# Designing a nanobody against a histidine phosphatase family protein

The target was a histidine phosphatase family protein from an Acidimicrobiaceae bacterium.

Target sequence: MTLHLVRHAAAGNRSRWDGDDLERPLDERGRRQAESLADFFTDTPIRAVWSSMATRCSQTVAPLAARHERPLELRRELIEGAQPNDLLELIRAEALIEGDLVMCSHGDLIPEVLNRLLREGMSVIGGRGCEKGSVWTLEVRGCDIVSGTYTATP

Starting nanobody (both chains numbered sequentially): QVQLQESGGGLVQAGGSLRLSCAASGRTSSIIYMGWFRQAPGKEREFVAAIFLSGDFTNYADSVKGRFTISRDNAKNTVYLQMNSLKPEDTAVYYCAALAIVGGRPGGEYWGQGTQVTVSS

The two are predicted to dock like this:
């Protein structure tokens, strides 16, 4: 199975947002990134679309979820500040189910998960990063995440 | 807790129109996303349309774009699905769904009981 870790798209400056940060929406660039992300997955059968409960995460993956006729699922393991081990345990439980899984999360959790996987021996193909709107495509075999590919601008 | 009640289903001839309503009650202030799914007999439930409370962000399945319009009335905690140019393949049970952040249950999913839409030739 293949796992896709997506960092939420552009959502403006947190410092200029006066409301609840969980409600901060995508900005116009972020909305364009969300549509581009849906195009990126056009030919990929998607089994499930998971998101942090932050609105910016859900909005990032909503167009691709709609195109694949999948509901959005909110997961506490994807929130800002979540523990990398909790997300990794969830991924291993899902690894026995065929089909691609998309998970949208934040710029703190994604690098922590990737650093753990690198220490466990995951191979990286190409460059590295965690830009807003970017995708890490991870190949899962059994309970092991064996390789990752970074797409900065999908 | 959030409760969802659909209404407005029925029998209609092909080319006709229906308007579905979904009224939310309970902890409605925690809802971030409301939408519609449908399920025909023997098929998987499929996405139809959804609307976010913030930013007026809407999404539609390709099969309904241009024919269906989702809208909301926040004062009534109600979401509407205007279905035009109906086809026999739109025949299904239509479910309202909501995603909410409820204390102790982040990412709660709530579903209505469904309303039947039948489109005859």
């Amino acid at each position: 199975m293949t796992l896709h870790l997506v960092r939420h798209a552009a959502a403006g400056n947190r410092s200029r947002w006066d409301g609840d940060d969980l409600e901060r929406p995508l900005d116009e660039r972020g909305r364009r990134q969300a549509e581009s992300l849906a195009d990126f997955f056009t030919d990929t059968p998607i089994r499930a679309v998971w998101s942090s409960m932050a609105t910016r995460c859900s909005q990032t993956v909503a167009p691709l979820a709609a195109r694949h006729e999948r509901p959005l699922e909110l997961r506490r393991e994807l929130i800002e500040g979540a523990q990398p081990n909790d997300l990794l345990e969830l991924i291993r439980a899902e690894a026995l189910i065929e089909g691609d899984l998309v998970m949208c999360s934040h710029g703190d959790l994604i690098p922590e998960v990737l650093n753990r996987l690198l220490r466990e021996g995951m191979s990286v193909i190409g460059g590295r990063g965690c830009e807003k709107g970017s995708v890490w495509t991870l190949e899962v075999r059994g309970c092991d995440i064996v390789s990752g590919t970074y797409t900065a601008t999908p | 807790q959030v409760q969802l009640q659909e209404s407005g289903g029925g029998l209609v001839q092909a080319g006709g129109s229906l308007r579905l309503s979904c009224a939310a009650s309970g902890r409605t202030s925690s809802i971030i996303y409301m939408g519609w799914f449908r399920q025909a007999p023997g098929k998987e439930r499929e996405f139809v349309a959804a609307i976010f409370l913030s930013g007026d962000f809407t999404n539609y399945a390709d099969s309904v774009k241009g024919r269906f319009t989702i809208s909301r009335d926040n004062a009534k905690n109600t979401v509407y699905l205007q279905m035009n140019s109906l086809k026999p393949e739109d025949t299904a049970v239509y479910y309202c769904a909501a995603l909410a952040i409820v204390g102790g249950r982040p990412g709660g999913e709530y579903w209505g009981q469904g309303t039947q839409v039948t489109v005859s030739s």

All structures and changes in binding described here were computed, not measured.

## The aromatic residues and their neighbors

The first design was Y33H+F52L. The binder's Y33, in CDR1, lay against target L72, and F52, in CDR2, against target S58, Q59 and A62. Of the two, the starting nanobody was predicted to be by far the better binder. The variant could not be placed reliably on the target, perhaps because both smaller side chains covered less surface.

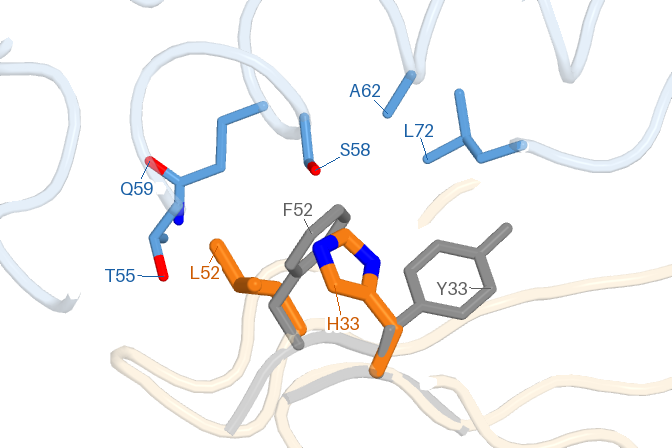
Y33H+F52L near target S58, Q59, A62 and L72, with old side chains gray, new ones orange and target residues blue. Throughout, dashed lines are the polar contacts of just the one model drawn; the text follows the consensus of the predictions, so the two can differ.

Next came I32L+F57L. The binder's I32 grazed target M53 and L74, while F57 rested on target R31, Q59 and P63. The variant was classed as sharply affinity-lowering in the prediction, with no dependable binding position. Leucine is hydrophobic but lacks the flat face that may let F57 lie against arginine and proline.

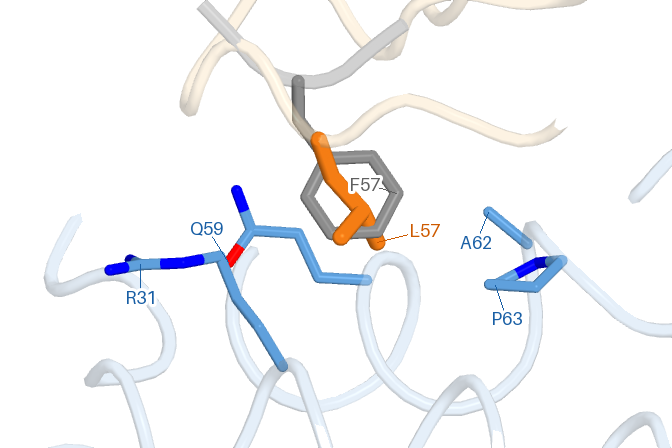
F57L near target R31, Q59, A62 and P63.

N59G+G107A changed the binder's N59, which touched target A62, and G107, a CDR3 residue without a lasting contact. This design was predicted to bind much more loosely. Its placement was uncertain, and either the lost asparagine contact or a stiffer CDR3 could have been responsible.

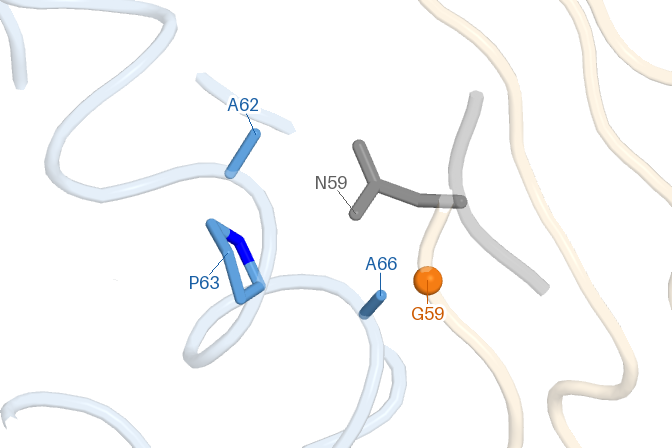
N59G near target A62, P63 and A66.

I32N+G107W put a polar group where the binder brushed target M53 and L74, and a large ring at the contact-free glycine. Modeling suggested that it greatly loosened binding, and gave no trustworthy complex. Asparagine may suit those greasy neighbors poorly, or the loop may need its glycine.

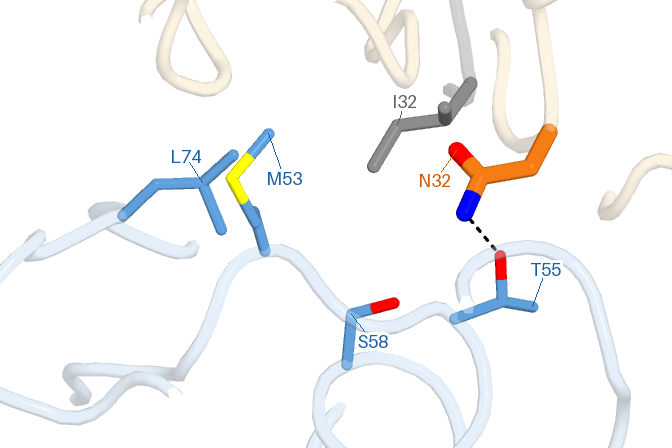
I32N near target M53, T55, S58 and L74.

N59F+G107Y placed aromatic rings at the binder's contact with target A62 and, again, at G107. It was expected to lower affinity, though less severely than the preceding designs. No clear binding mode emerged to explain the difference, and the starting nanobody remained the running best.

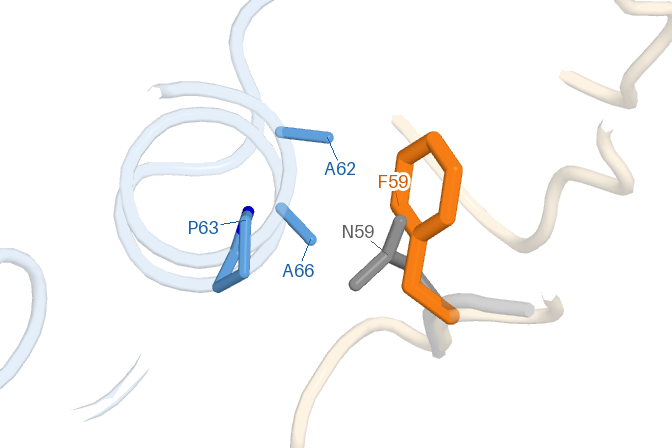
N59F near target A62, P63 and A66.

## The CDR3 loop

G103P+P106S added one proline to the binder's CDR3 and removed another. G103 had no consistent contact, while P106 sat against target M53 and R76. The predicted effect was favorable for binding, and the pair became the running best.

P103 still made no stable contact, and S106 now lay against target R75. Over in CDR2, the binder's S54 gained a hydrogen bond to the backbone of target E23. Proline restricts the backbone, so relocating it may have reshaped the loop and adjusted the whole fit, but neither replacement was tested alone.

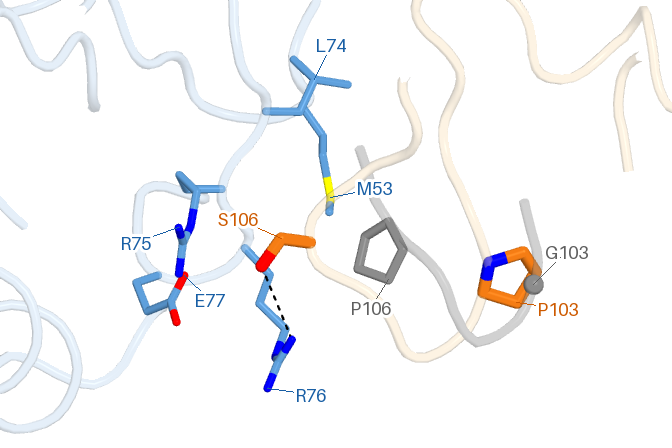
G103P+P106S near target M53, L74, R75, R76 and E77.

## CDR2 and the target surface around Q59

Built on that design, F52T+N59S shrank two binder residues that touched target A62, with F52 also covering target S58 and Q59. Between this variant and the running best, the prediction strongly favored the running best. The variant found no convincing position, possibly because two short side chains left the helix surface poorly covered.

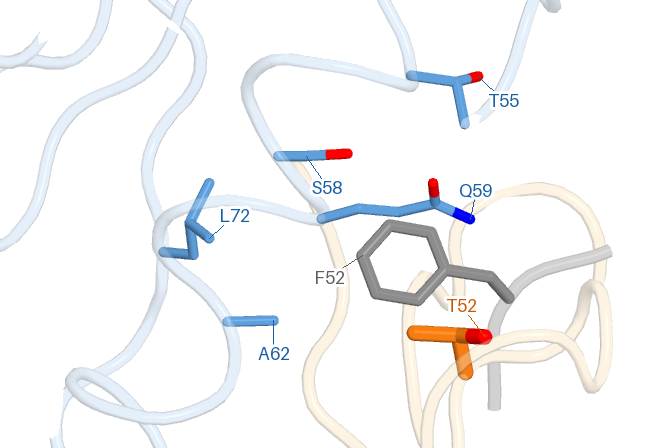
F52T near target T55, S58, Q59, A62 and L72.

F52Y+I101W enlarged the binder's ring over target S58, Q59 and A62, along with the CDR3 residue touching target M53. The computed verdict was strongly affinity-lowering, and the complex was poorly defined. Tyrosine adds only a hydroxyl, so either that site has little tolerance for one or tryptophan fitted badly at 101.

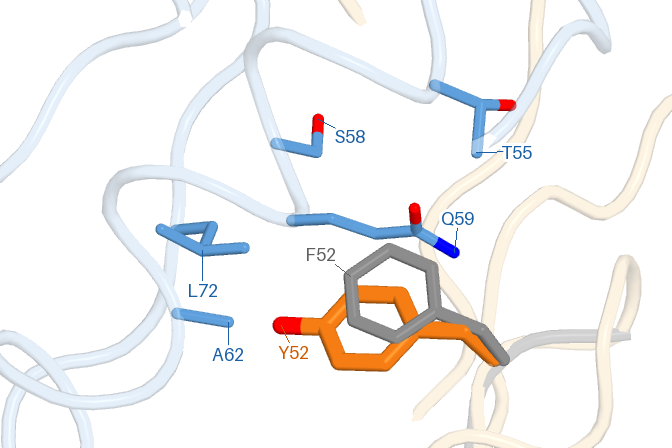
F52Y near target T55, S58, Q59, A62 and L72.

F57I+E109D replaced the binder's ring against target R31, Q59 and P63, and shortened a CDR3 glutamate that skimmed target L72 and E73. Much looser binding was predicted, without a reliable placement. Like leucine, isoleucine may be a poor substitute for a flat ring, although the aspartate could also have contributed.

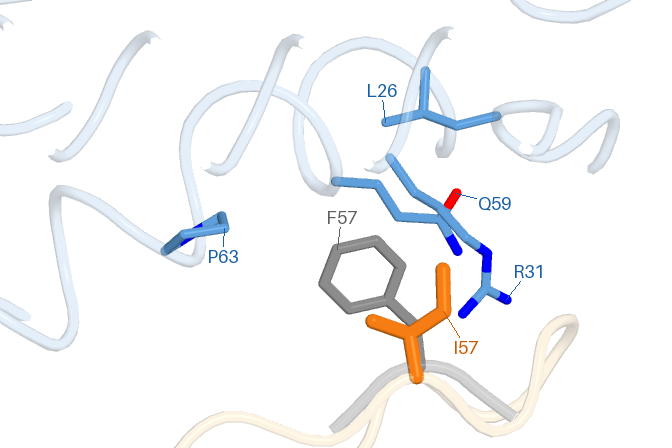
F57I near target L26, R31, Q59 and P63.

F52L+G55Q revisited the binder's contact with target S58, Q59 and A62, and changed G55, whose backbone hydrogen-bonded to target R31. The model pointed to greatly loosened binding and left the orientation unresolved. Besides losing the ring, CDR2 may have lost a backbone shape that glycine adopts easily.

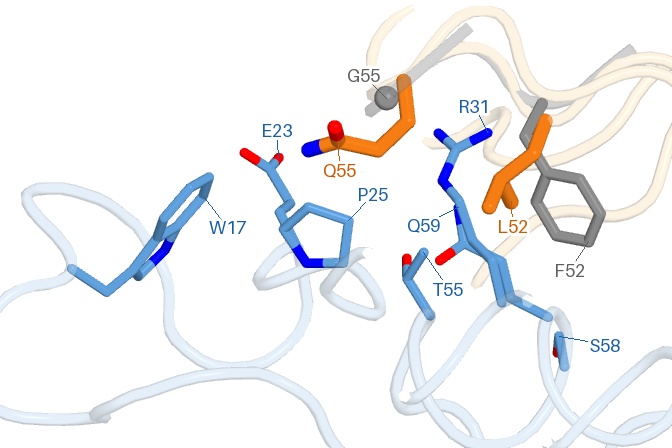
F52L+G55Q near target E23, R31, S58 and Q59.

D56Q+I101L removed a binder charge at the fringe of target R31 and rearranged the side chain touching target M53. Affinity was expected to fall steeply, and no well-defined complex formed. Aspartate may have offered a useful attraction to the arginine, or isoleucine's particular branching may matter.

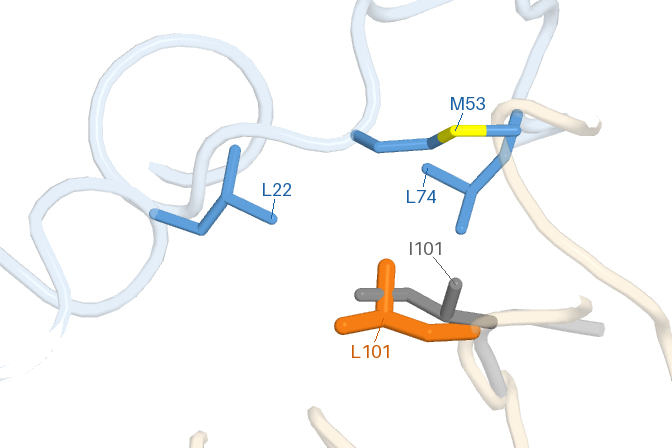
I101L near target L22, M53 and L74.

F57N+A100G made the binder's contact with target R31, Q59 and P63 small and polar, and removed a CDR3 methyl group that grazed target L74. The predicted effect was highly unfavorable, with the placement again uncertain. This fitted a need for the ring at 57, though glycine might also have made CDR3 floppier.

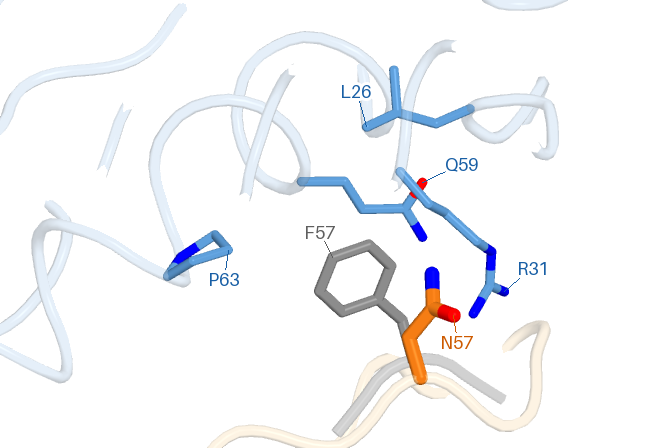
F57N near target L26, R31, Q59 and P63.

## The edges near target E23 and L72 to R76

G55S+S106T made small additions at the binder's backbone bond to target R31 and its contact with target R75. The running best was predicted to be the better binder by a wide margin. The variant had no dependable position to inspect, but serine may have strained CDR2, or threonine may have crowded CDR3.

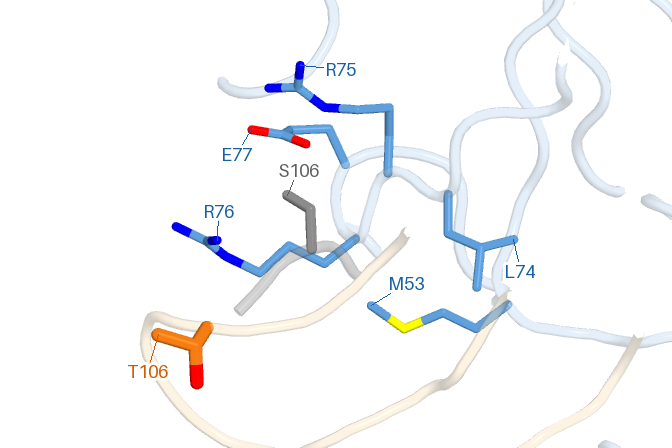
S106T near target M53, L74, R75, R76 and E77.

S54R+E109Y changed both CDR2 and CDR3. The binder's S54 hydrogen-bonded to the backbone of target E23 and, through its own backbone, to target Q59, while E109 lightly touched target L72 and E73. The variant was predicted to be affinity-enhancing and became the running best, retaining G103P+P106S.

R54 kept the bond to target Q59 and traded the E23 backbone bond for a salt bridge and close contact with that glutamate. Y109 settled against target P71 and L72 and hydrogen-bonded to the L72 backbone. The binder's framework A61 also gained contact with target E69. Both replacements made chemical sense, one pairing opposite charges and the other putting a ring on a nonpolar patch, but their contributions could not be separated.

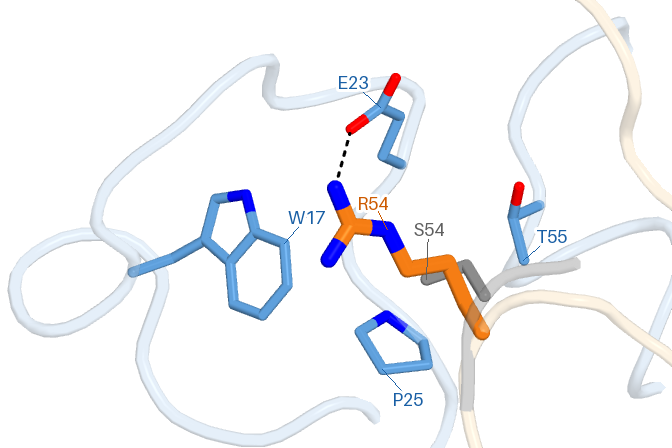
S54R near target W17, E23, P25 and T55.

S106L+G107N followed. In the running best, the binder's S106 touched target R75 and R76 and hydrogen-bonded to the R76 backbone, while G107 brushed target L74. The variant was predicted to bind more loosely.

L106 kept only the R75 contact, and N107 lay against target E73. The binder's E46 also pressed against the like-charged target E69. Losing the hold on R76 plausibly cost more than the new contacts supplied.

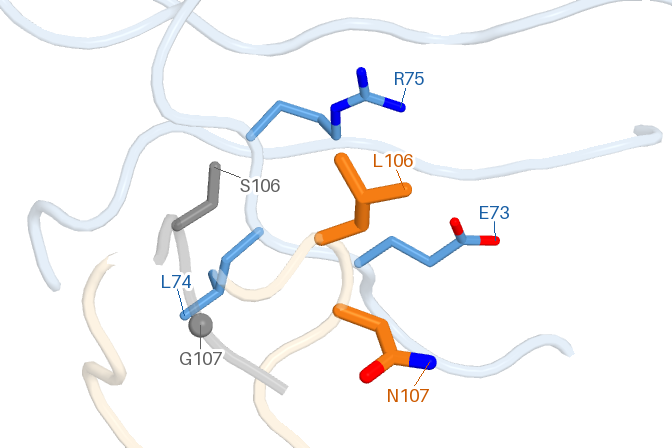
S106L+G107N near target E73, L74 and R75.

## The E23 contact and the hydrophobic patches

R54W+L99I replaced the binder's salt-bridge partner for target E23 and its CDR3 leucine against target L72 and L74. Modeling suggested far looser binding, with no credible placement. Tryptophan cannot form that salt bridge, and isoleucine may have fitted the two leucines less well.

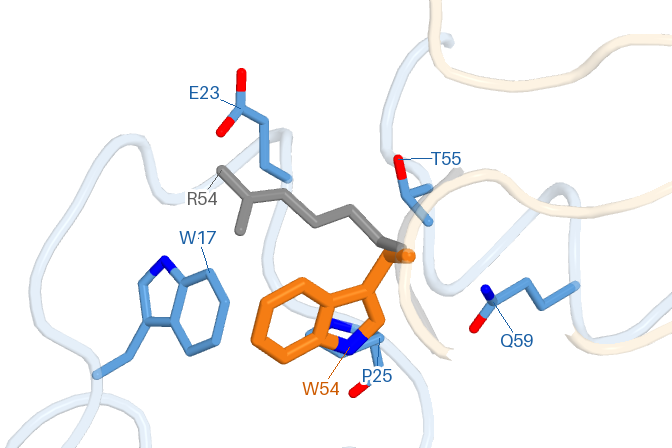
R54W near target W17, E23, P25, T55 and Q59.

F57L+I101M altered the binder's contacts with target R31, Q59 and P63 and with target M53. It was expected to lower affinity greatly, and its position remained unsettled. Both new side chains were hydrophobic, which suggested that shape mattered at one or both sites.

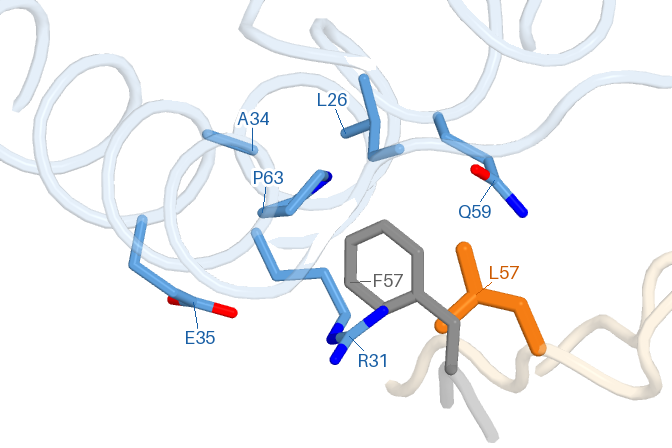
F57L near target R31, A34, Q59 and P63.

Y33L+L99F moved an aromatic ring between two binder positions, with Y33 touching target L72 and L99 touching target L72 and L74. The predicted effect was very unfavorable, and no reliable complex emerged. A ring at 99 may have crowded the patch without making up for the one lost at 33.

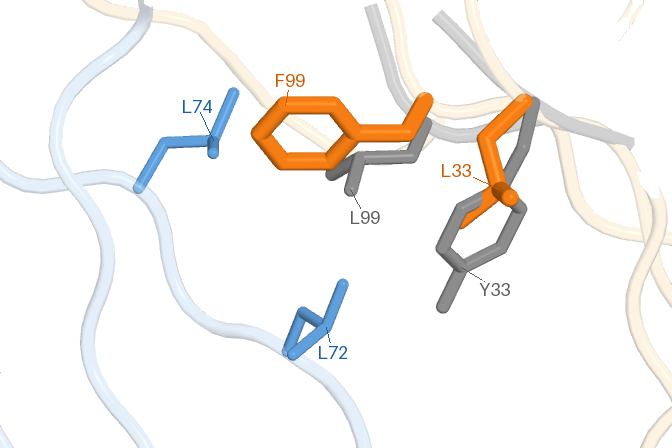
Y33L+L99F near target L72 and L74.

## What the target wants from a binder

The best design overall was G103P+P106S+S54R+E109Y. It was predicted to bind far better than the starting nanobody, with a confidently modeled interface.

Final sequence: QVQLQESGGGLVQAGGSLRLSCAASGRTSSIIYMGWFRQAPGKEREFVAAIFLRGDFTNYADSVKGRFTISRDNAKNTVYLQMNSLKPEDTAVYYCAALAIVPGRSGGYYWGQGTQVTVSS

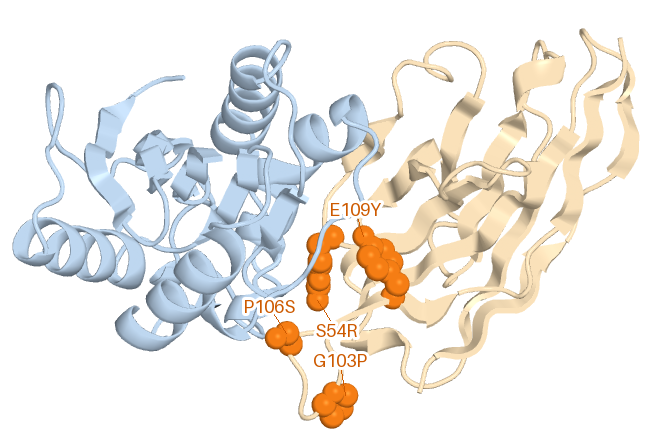
The whole final complex, with the target pale blue, the binder pale orange and the side chains that differ from the start as orange spheres.

Every design changed two residues, so preferences at single positions are inferences. The predictions favor keeping the binder's F52 over target S58, Q59 and A62, F57 against target R31, Q59 and P63, and N59 beside target A62. They also favor the existing hydrophobic shapes of binder I32, Y33, L99 and I101 around target M53, L72 and L74. Framework F37 and F47, never varied, cover target P71, A66 and E69.

At the edges, the predictions favor a positive side chain at binder 54 for target E23, a tyrosine at 109 for target P71 and L72, and a small serine at 106 near target R75 and R76, together with proline at 103. They argue against replacing the binder's glycines at 55 and 107, removing the rings at 33, 52 and 57, or assuming that one hydrophobic side chain can stand in for another.